The target is a YlxR domain-containing protein from Bacilli.

Target sequence: MKKRKIPMRKSVVSGEMKPKKELVRITRSKEGEVALDPTGKLPGRGAYVDLDPAEVQKAWDKKILDRVLETKLSDEFYQELLDYVTHQKARKELFGDGK

Starting nanobody, numbered sequentially along the chain: QVQLVESGGGLVQPGGSLRLSCAASGSTSIFYRVGWYRQAPGKQRELVAHITSDGRTNYADSVKGRFTISRDNAKNTVYLQMNSLKPEDTAVYYCNELEILSTSDSGYRLVPKGSWGQGTQVTVSS

This is the structural model for those sequences.
Amino acid sequence: MKKRKIPMRKSVVSGEMKPKKELVRITRSKEGEVALDPTGKLPGRGAYVDLDPAEVQKAWDKKILDRVLETKLSDEFYQELLDYVTHQKARKELFGDGK
Amino acid sequence: QVQLVESGGGLVQPGGSLRLSCAASGSTSIFYRVGWYRQAPGKQRELVAHITSDGRTNYADSVKGRFTISRDNAKNTVYLQMNSLKPEDTAVYYCNELEILSTSDSGYRLVPKGSWGQGTQVTVSS
Repeated sequence: MKKRKIPMRKSVVSGEMKPKKELVRITRSKEGEVALDPTGKLPGRGAYVDLDPAEVQKAWDKKILDRVLETKLSDEFYQELLDYVTHQKARKELFGDGK
Repeated sequence: QVQLVESGGGLVQPGGSLRLSCAASGSTSIFYRVGWYRQAPGKQRELVAHITSDGRTNYADSVKGRFTISRDNAKNTVYLQMNSLKPEDTAVYYCNELEILSTSDSGYRLVPKGSWGQGTQVTVSS
């Protein structure tokens, strides 16, 4: 059986290399708009953030994504990202790690 | 990808009420933001109300005070209570999950994320 490499990405918040499944991609399009990209398939410049509410809150407090993606992000976007990650963590704790 | 199914439309007289339902099917995905749109004959589809998973609501001026959007997260269902209906509310009503896009000026805009369903017809006629 062919050995499969686990795709790894660096979190722009923690600085840690993690499996893509433990991260969420935030993507800036060519038009300059920023979207939540859970599948990782949107075209554009991407940044990865931990699926961890504390890390998202840190990103919001320090405007880390604004610096990395070179654009100002709305508070409404950061709130939606925080809500998304909070929901994903709650599902993980309820249904297990999903290994 | 989430499939949302609309129901609850019908024929009512002016001043009447209807309650529309938007139920998820075939998915356990997060529904952070869901919106109701309507499309009258010959007009573009317009966003009339939306709600976040934590209950924050927004309404178009044309329906504010008459329509109430709500949700039941346990049932994964979003409702639109329409009161004091007018003939100009006649349209096919659609729900969709909304994606927020952060614009370069620290603003944002909302776009429909999923495919459109069949909708539910609301007709207000005397």

All structures and binding outcomes here are computed, with no experimental backing.

Does the Arg56Pro, Leu98Arg and Tyr108Trp variant hold onto the target as well as the starting nanobody?

Result: No, it is predicted to hold on far less well. Originally, binder Arg56 rests against target Gln79, Tyr108 meets target Ser74 and Glu76, and Leu98 grazes target Glu80. The variant cannot be placed reliably, so the starting design remains the reference.

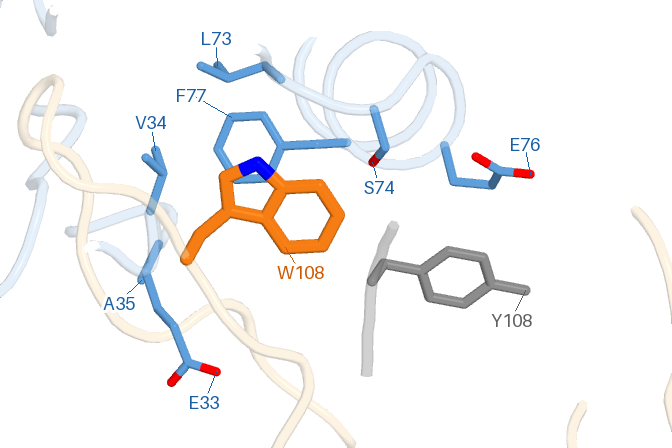
Tyr108Trp overlaid on the earlier pose near target Ser74 and Glu76, with the old side chain gray, the new one orange and target residues blue. These views use one predicted model apiece and draw its polar contacts as dashes; the text follows the consensus of the predictions, so the two can differ.

Should I expect Tyr32Leu to boost binding?

Result: Yes, a large boost is predicted. In CDR1, tyrosine only brushes target Asp83, whereas leucine settles against target Tyr84. Binder Phe31 also gains contact with target His87, and Arg33 a salt bridge to target Glu76. The smaller hydrophobic side chain may let the loop fit more closely. This becomes the reference.

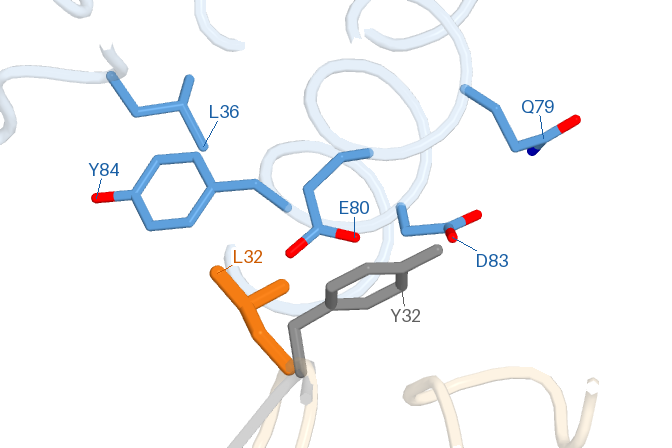
Tyr32Leu beside target Asp83 and Tyr84.

Should I prioritize Ser53Phe, Leu98Ala and Arg109Pro when choosing which binders to make?

Result: No, predicted binding falls sharply, and no dependable pose emerges. Binder Ser53 and Leu98 hardly touch the target in the reference, but Arg109 forms a salt bridge with target Glu33. Proline removes that charge, one possible cause among the three replacements.

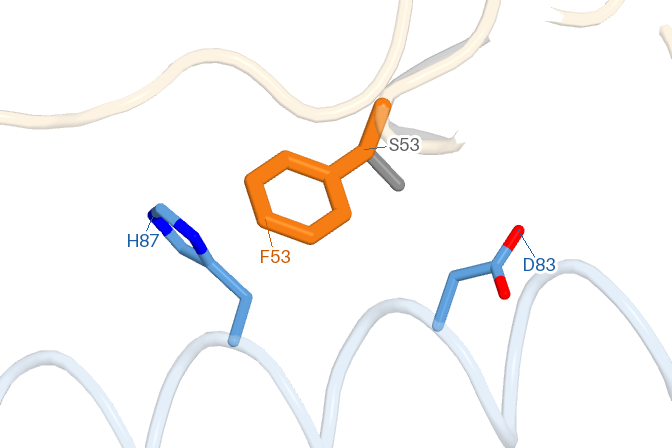
Ser53Phe overlaid on the earlier pose near target Asp83 and His87.

Is binding lower or higher after Lys113Tyr?

Result: Lower, in the prediction. Neither side chain at this CDR3 position keeps in touch with the target, so contacts do not explain the decline.

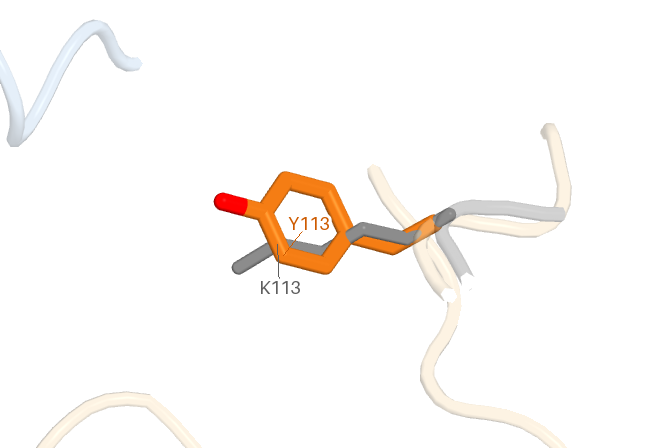
Lys113Tyr, with no target residue near enough to draw.

Does the Ile100Leu, Ser102Tyr and Pro112Val variant still hold on as well as the reference?

Result: No, its predicted hold is far weaker, and its placement is uncertain. In the reference, binder Ile100 lies against target Glu76, Phe77 and Glu80, while Pro112 makes no lasting contact. Binder Ser102 pairs backbones with target Val34 and nestles against Leu73 and Phe77, where tyrosine may be too bulky.

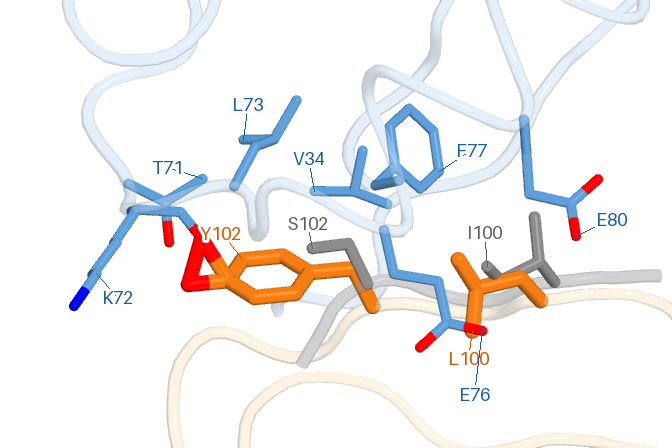
Ser102Tyr and Ile100Leu among target Val34, Leu73, Phe77 and Glu80.

Should I expect a boost from Leu32Asn, Thr52Ser and Ile100Leu?

Result: Yes, stronger binding is predicted. Binder Leu100 keeps isoleucine's contacts with target Glu76, Phe77 and Glu80. However, binder Asn32 gives up target Tyr84, Ser52 has no steady partner, and Thr103 eases away from target Glu33. The contacts do not account for the gain, but all three replacements enter the reference.

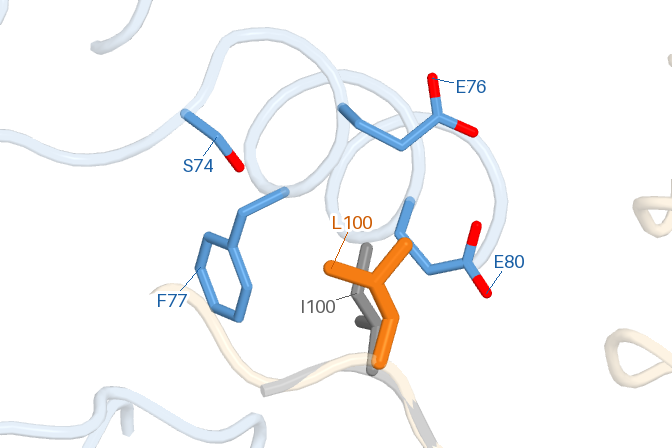
Ile100Leu beside target Glu76, Phe77 and Glu80.

Should I prioritize Phe31Met?

Result: No, predicted binding falls. The binder's phenylalanine lies against target Asp83, Tyr84 and His87, while methionine finds no stable contact, although binder Ile30 now reaches His87. A rigid ring seems to suit this helix surface better than a flexible chain.

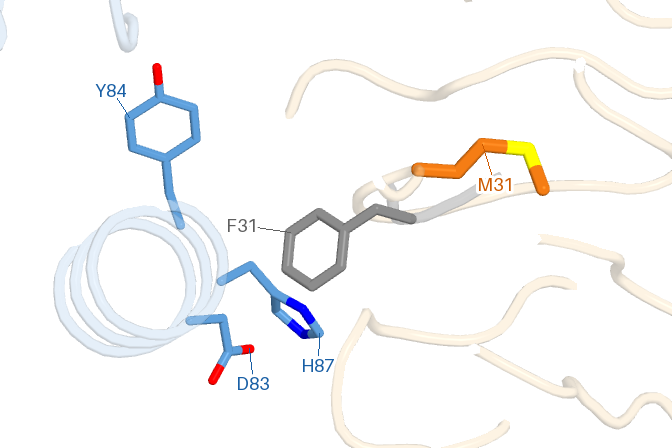
Phe31Met near target Asp83, Tyr84 and His87.

Is binding lower or higher after Asn32Leu, Glu99Leu and Thr103Ser?

Result: Higher, as modelled. Binder Leu32 regains target Tyr84, while positions 99 and 103 still only skim the surface. Binder Ser52 gains a hydrogen bond to target Asp83 and Arg33 lies against target Glu80, though Phe31 loses target Tyr84 and Leu101 loses target Ala35. Restored hydrophobic contact may help, as may shedding a negative charge near an acidic site, but neither is isolated here. This becomes the reference.

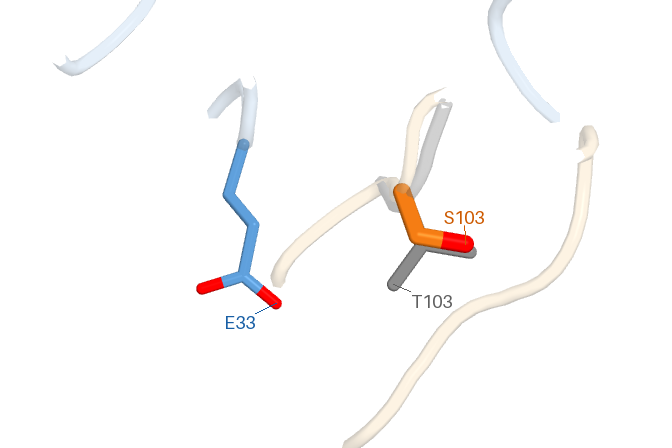
Thr103Ser near target Glu33.

Does the Asp54Ile, Arg56Gln and Ser102Arg variant keep its hold on the target?

Result: No, it is expected to hold on far less well, and no reliable pose is found. Binder Asp54 normally contacts target Asp83 and Thr86, and Arg56 forms a salt bridge with that aspartate, which glutamine cannot. Arginine may also crowd the spot where binder Ser102 hydrogen-bonds to target Ser74.

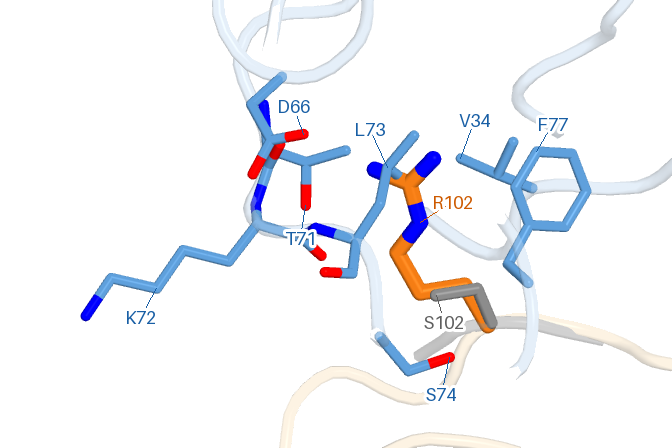
Ser102Arg overlaid on the earlier pose near target Val34, Ser74 and Phe77.

Should I expect Arg33Phe, Leu101Ile and Arg109His to boost binding?

Result: No, expect a steep decline, with no trustworthy placement. Binder Arg33 and Arg109 supply salt bridges to target Glu80 and Glu33, respectively, and Leu101 also touches target Glu33. Removing two positive charges that face acidic residues is a plausible cause.

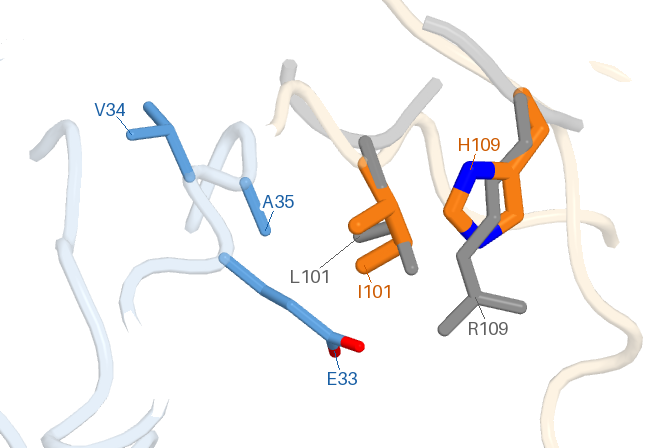
Leu101Ile and Arg109His near target Glu33, Val34 and Ala35.

Does Ser53Ile deserve priority?

Result: No, computed binding falls. In CDR2, isoleucine keeps serine's contacts with target Asp83 and His87 and adds Tyr84, but the backbone hydrogen bond to His87 disappears. Binder Arg33 also loses its packing against target Glu80. The branched side chain may nudge the loops out of place.

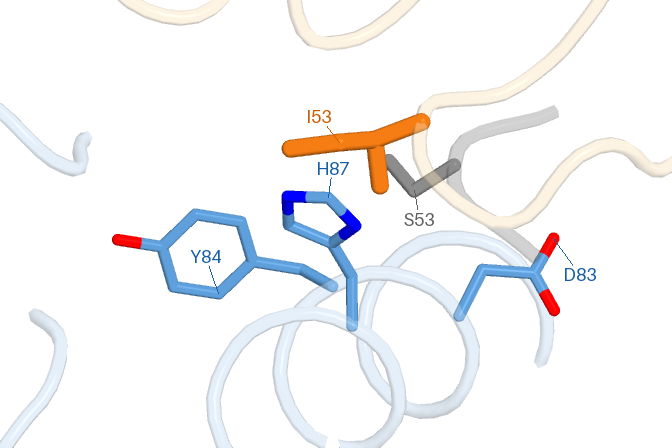
Ser53Ile beside target Asp83, Tyr84 and His87.

Is binding lower or higher after Leu32Arg, Asp54Met and Tyr108Arg?

Result: Lower, by prediction. Binder Met54 removes a like-charge pairing with target Asp83 and reaches His87, while Arg108 gains a salt bridge to target Glu76. Binder Arg32, however, leaves target Tyr84 for Pro38. Losing leucine's hydrophobic contact may outweigh the better-matched charges.

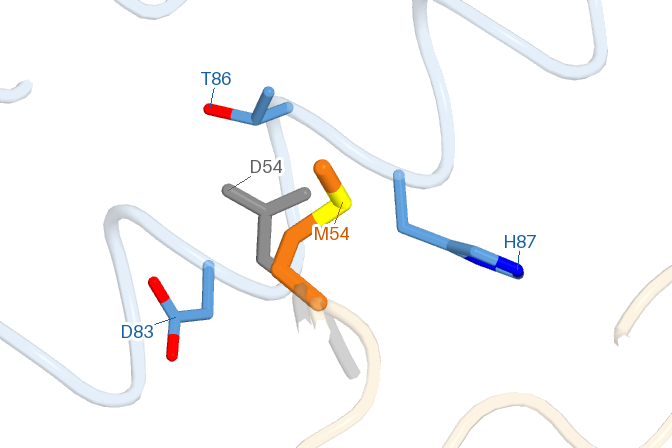
Asp54Met beside target Asp83, Thr86 and His87.

Does the Phe31Trp variant still hold on as well as the reference?

Result: Yes, about as well in the model. Binder Phe31 now leans on target Arg91, and tryptophan extends that contact to His87 and Gln88. The larger ring appears to fit without a clear benefit, so phenylalanine stays.

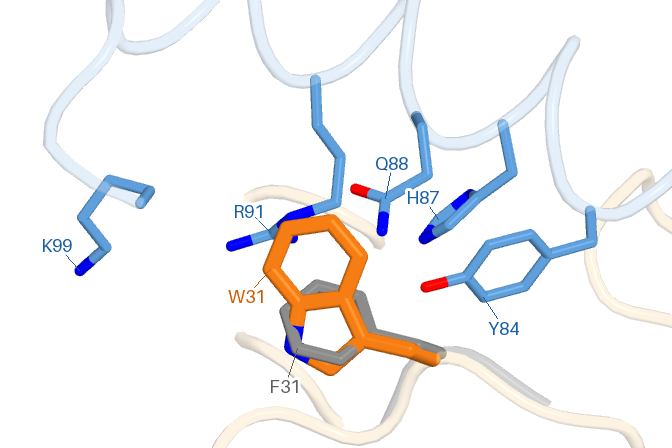
Phe31Trp near target His87, Gln88 and Arg91.

Should I expect a boost from Ser53Tyr, Ser102Val and Tyr108Gln?

Result: No, expect a decline. Binder Val102 keeps the backbone pairing with target Val34 but loses the hydrogen bonds to Ser74. Binder Gln108 trades contact with target Glu76 for a hydrogen bond to Ser74. Binder Tyr53 hydrogen-bonds to target His87, while neighboring Ser52 lets go of target Asp83. The new polar contacts apparently cannot replace those lost.

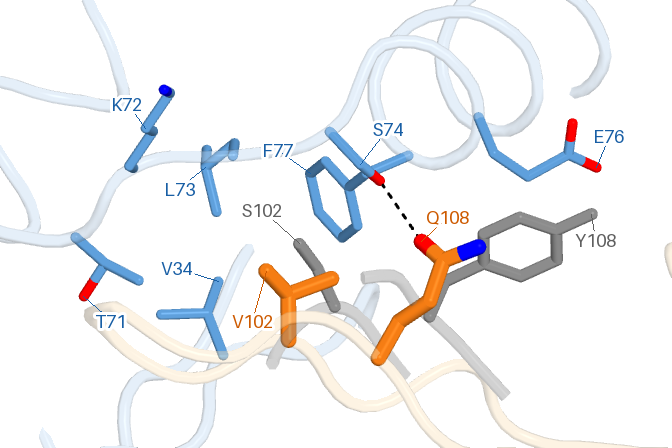
Ser102Val and Tyr108Gln near target Val34, Ser74 and Glu76.

Should I prioritize Ser104Asp?

Result: There is no particular reason to, as predicted binding is essentially unchanged. The binder's serine skims target Gly32, Thr71 and Lys72, whereas aspartate hydrogen-bonds to Thr71 and the Lys72 backbone. Those bonds may only repay the cost of drawing a charge out of water. Serine stays.

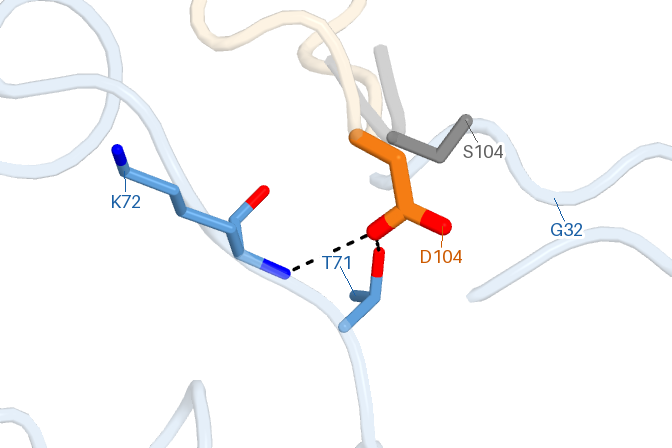
Ser104Asp near target Gly32, Thr71 and Lys72.

Is binding lower or higher after Ser53Tyr, Leu99Ile and Leu100Tyr?

Result: Far lower in the prediction, which yields no convincing pose. Binder Leu99 only grazes target Leu36, but Ser53 and Leu100 both sit against the target helix, where larger rings may not fit.

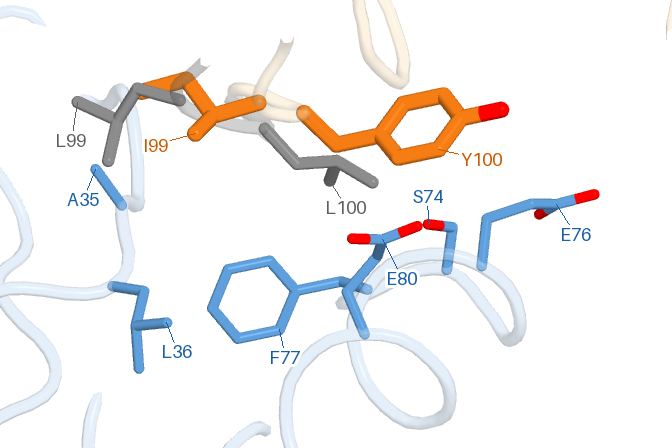
Leu100Tyr and Leu99Ile near target Leu36, Glu76, Phe77 and Glu80.

Does the Ser53Lys variant hold onto the target as well as before?

Result: No, its modelled hold is far weaker. Despite its positive charge, lysine loses contact with target Asp83, and it touches His87 without the backbone hydrogen bond. Binder Ser52 also loses Asp83, and Arg33 its packing against target Glu80. Fit seems to matter more than charge here.

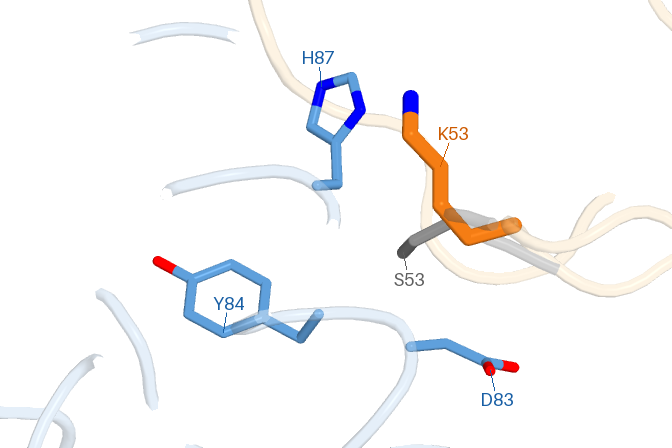
Ser53Lys near target Asp83, Tyr84 and His87.

Should I expect Ser53Phe, Leu101Asp and Tyr108Gly to boost binding?

Result: No, expect a large decline, with the pose left unresolved. Phenylalanine enlarges binder position 53, Asp101 puts a negative charge where leucine meets target Glu33, and Gly108 removes the ring resting on target Glu76. Any of these could contribute.

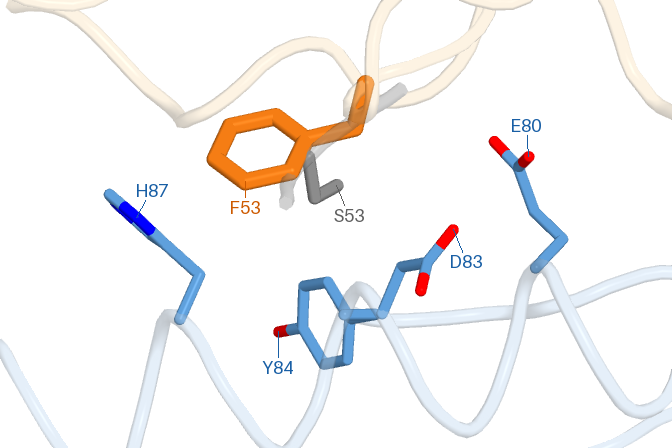
Ser53Phe near target Asp83, Tyr84 and His87.

The best design carries Tyr32Leu, Thr52Ser, Glu99Leu, Ile100Leu and Thr103Ser. Its interface is confidently modelled, and it is predicted to bind far better than the start.

Final sequence: QVQLVESGGGLVQPGGSLRLSCAASGSTSIFLRVGWYRQAPGKQRELVAHISSDGRTNYADSVKGRFTISRDNAKNTVYLQMNSLKPEDTAVYYCNELLLLSSSDSGYRLVPKGSWGQGTQVTVSS

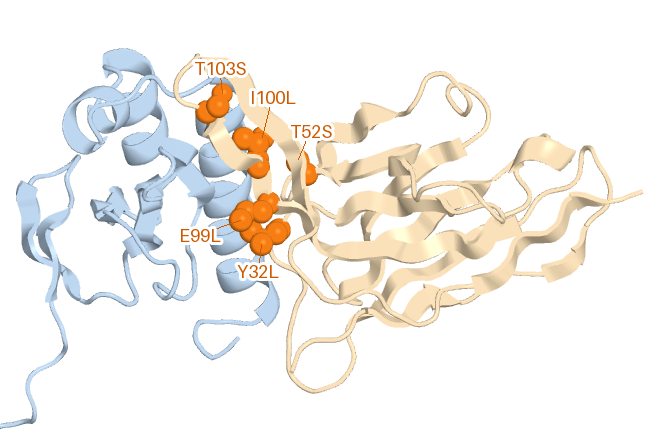
The final complex, with the target pale blue, the binder pale orange and side chains that differ from the start as orange spheres.

The predictions favor a binder that covers the target helix from Glu76 to Arg91 and pairs with the strand at Val34. In CDR1, they favor an aromatic ring at 31, leucine at 32 against target Tyr84, and arginine at 33 facing target Glu80. Leu32 is the only gain shown by a single replacement. In CDR2, serines at 52 and 53 fit against target Asp83, which also forms a salt bridge with binder Arg56.

In CDR3, the favored arrangement has leucine at 100 against target Phe77, serine at 102 bonding to target Val34 and Ser74, tyrosine at 108 on target Glu76, and Leu101 and Arg109 beside target Glu33. These preferences are less certain because they come from combined replacements.

The predictions argue against enlarging binder Ser53, or placing methionine at 31 or tyrosine at 113. More tentatively, they disfavor replacing Ser102 or removing the salt-bridging arginines. Extra contacts alone do not ensure better predicted binding.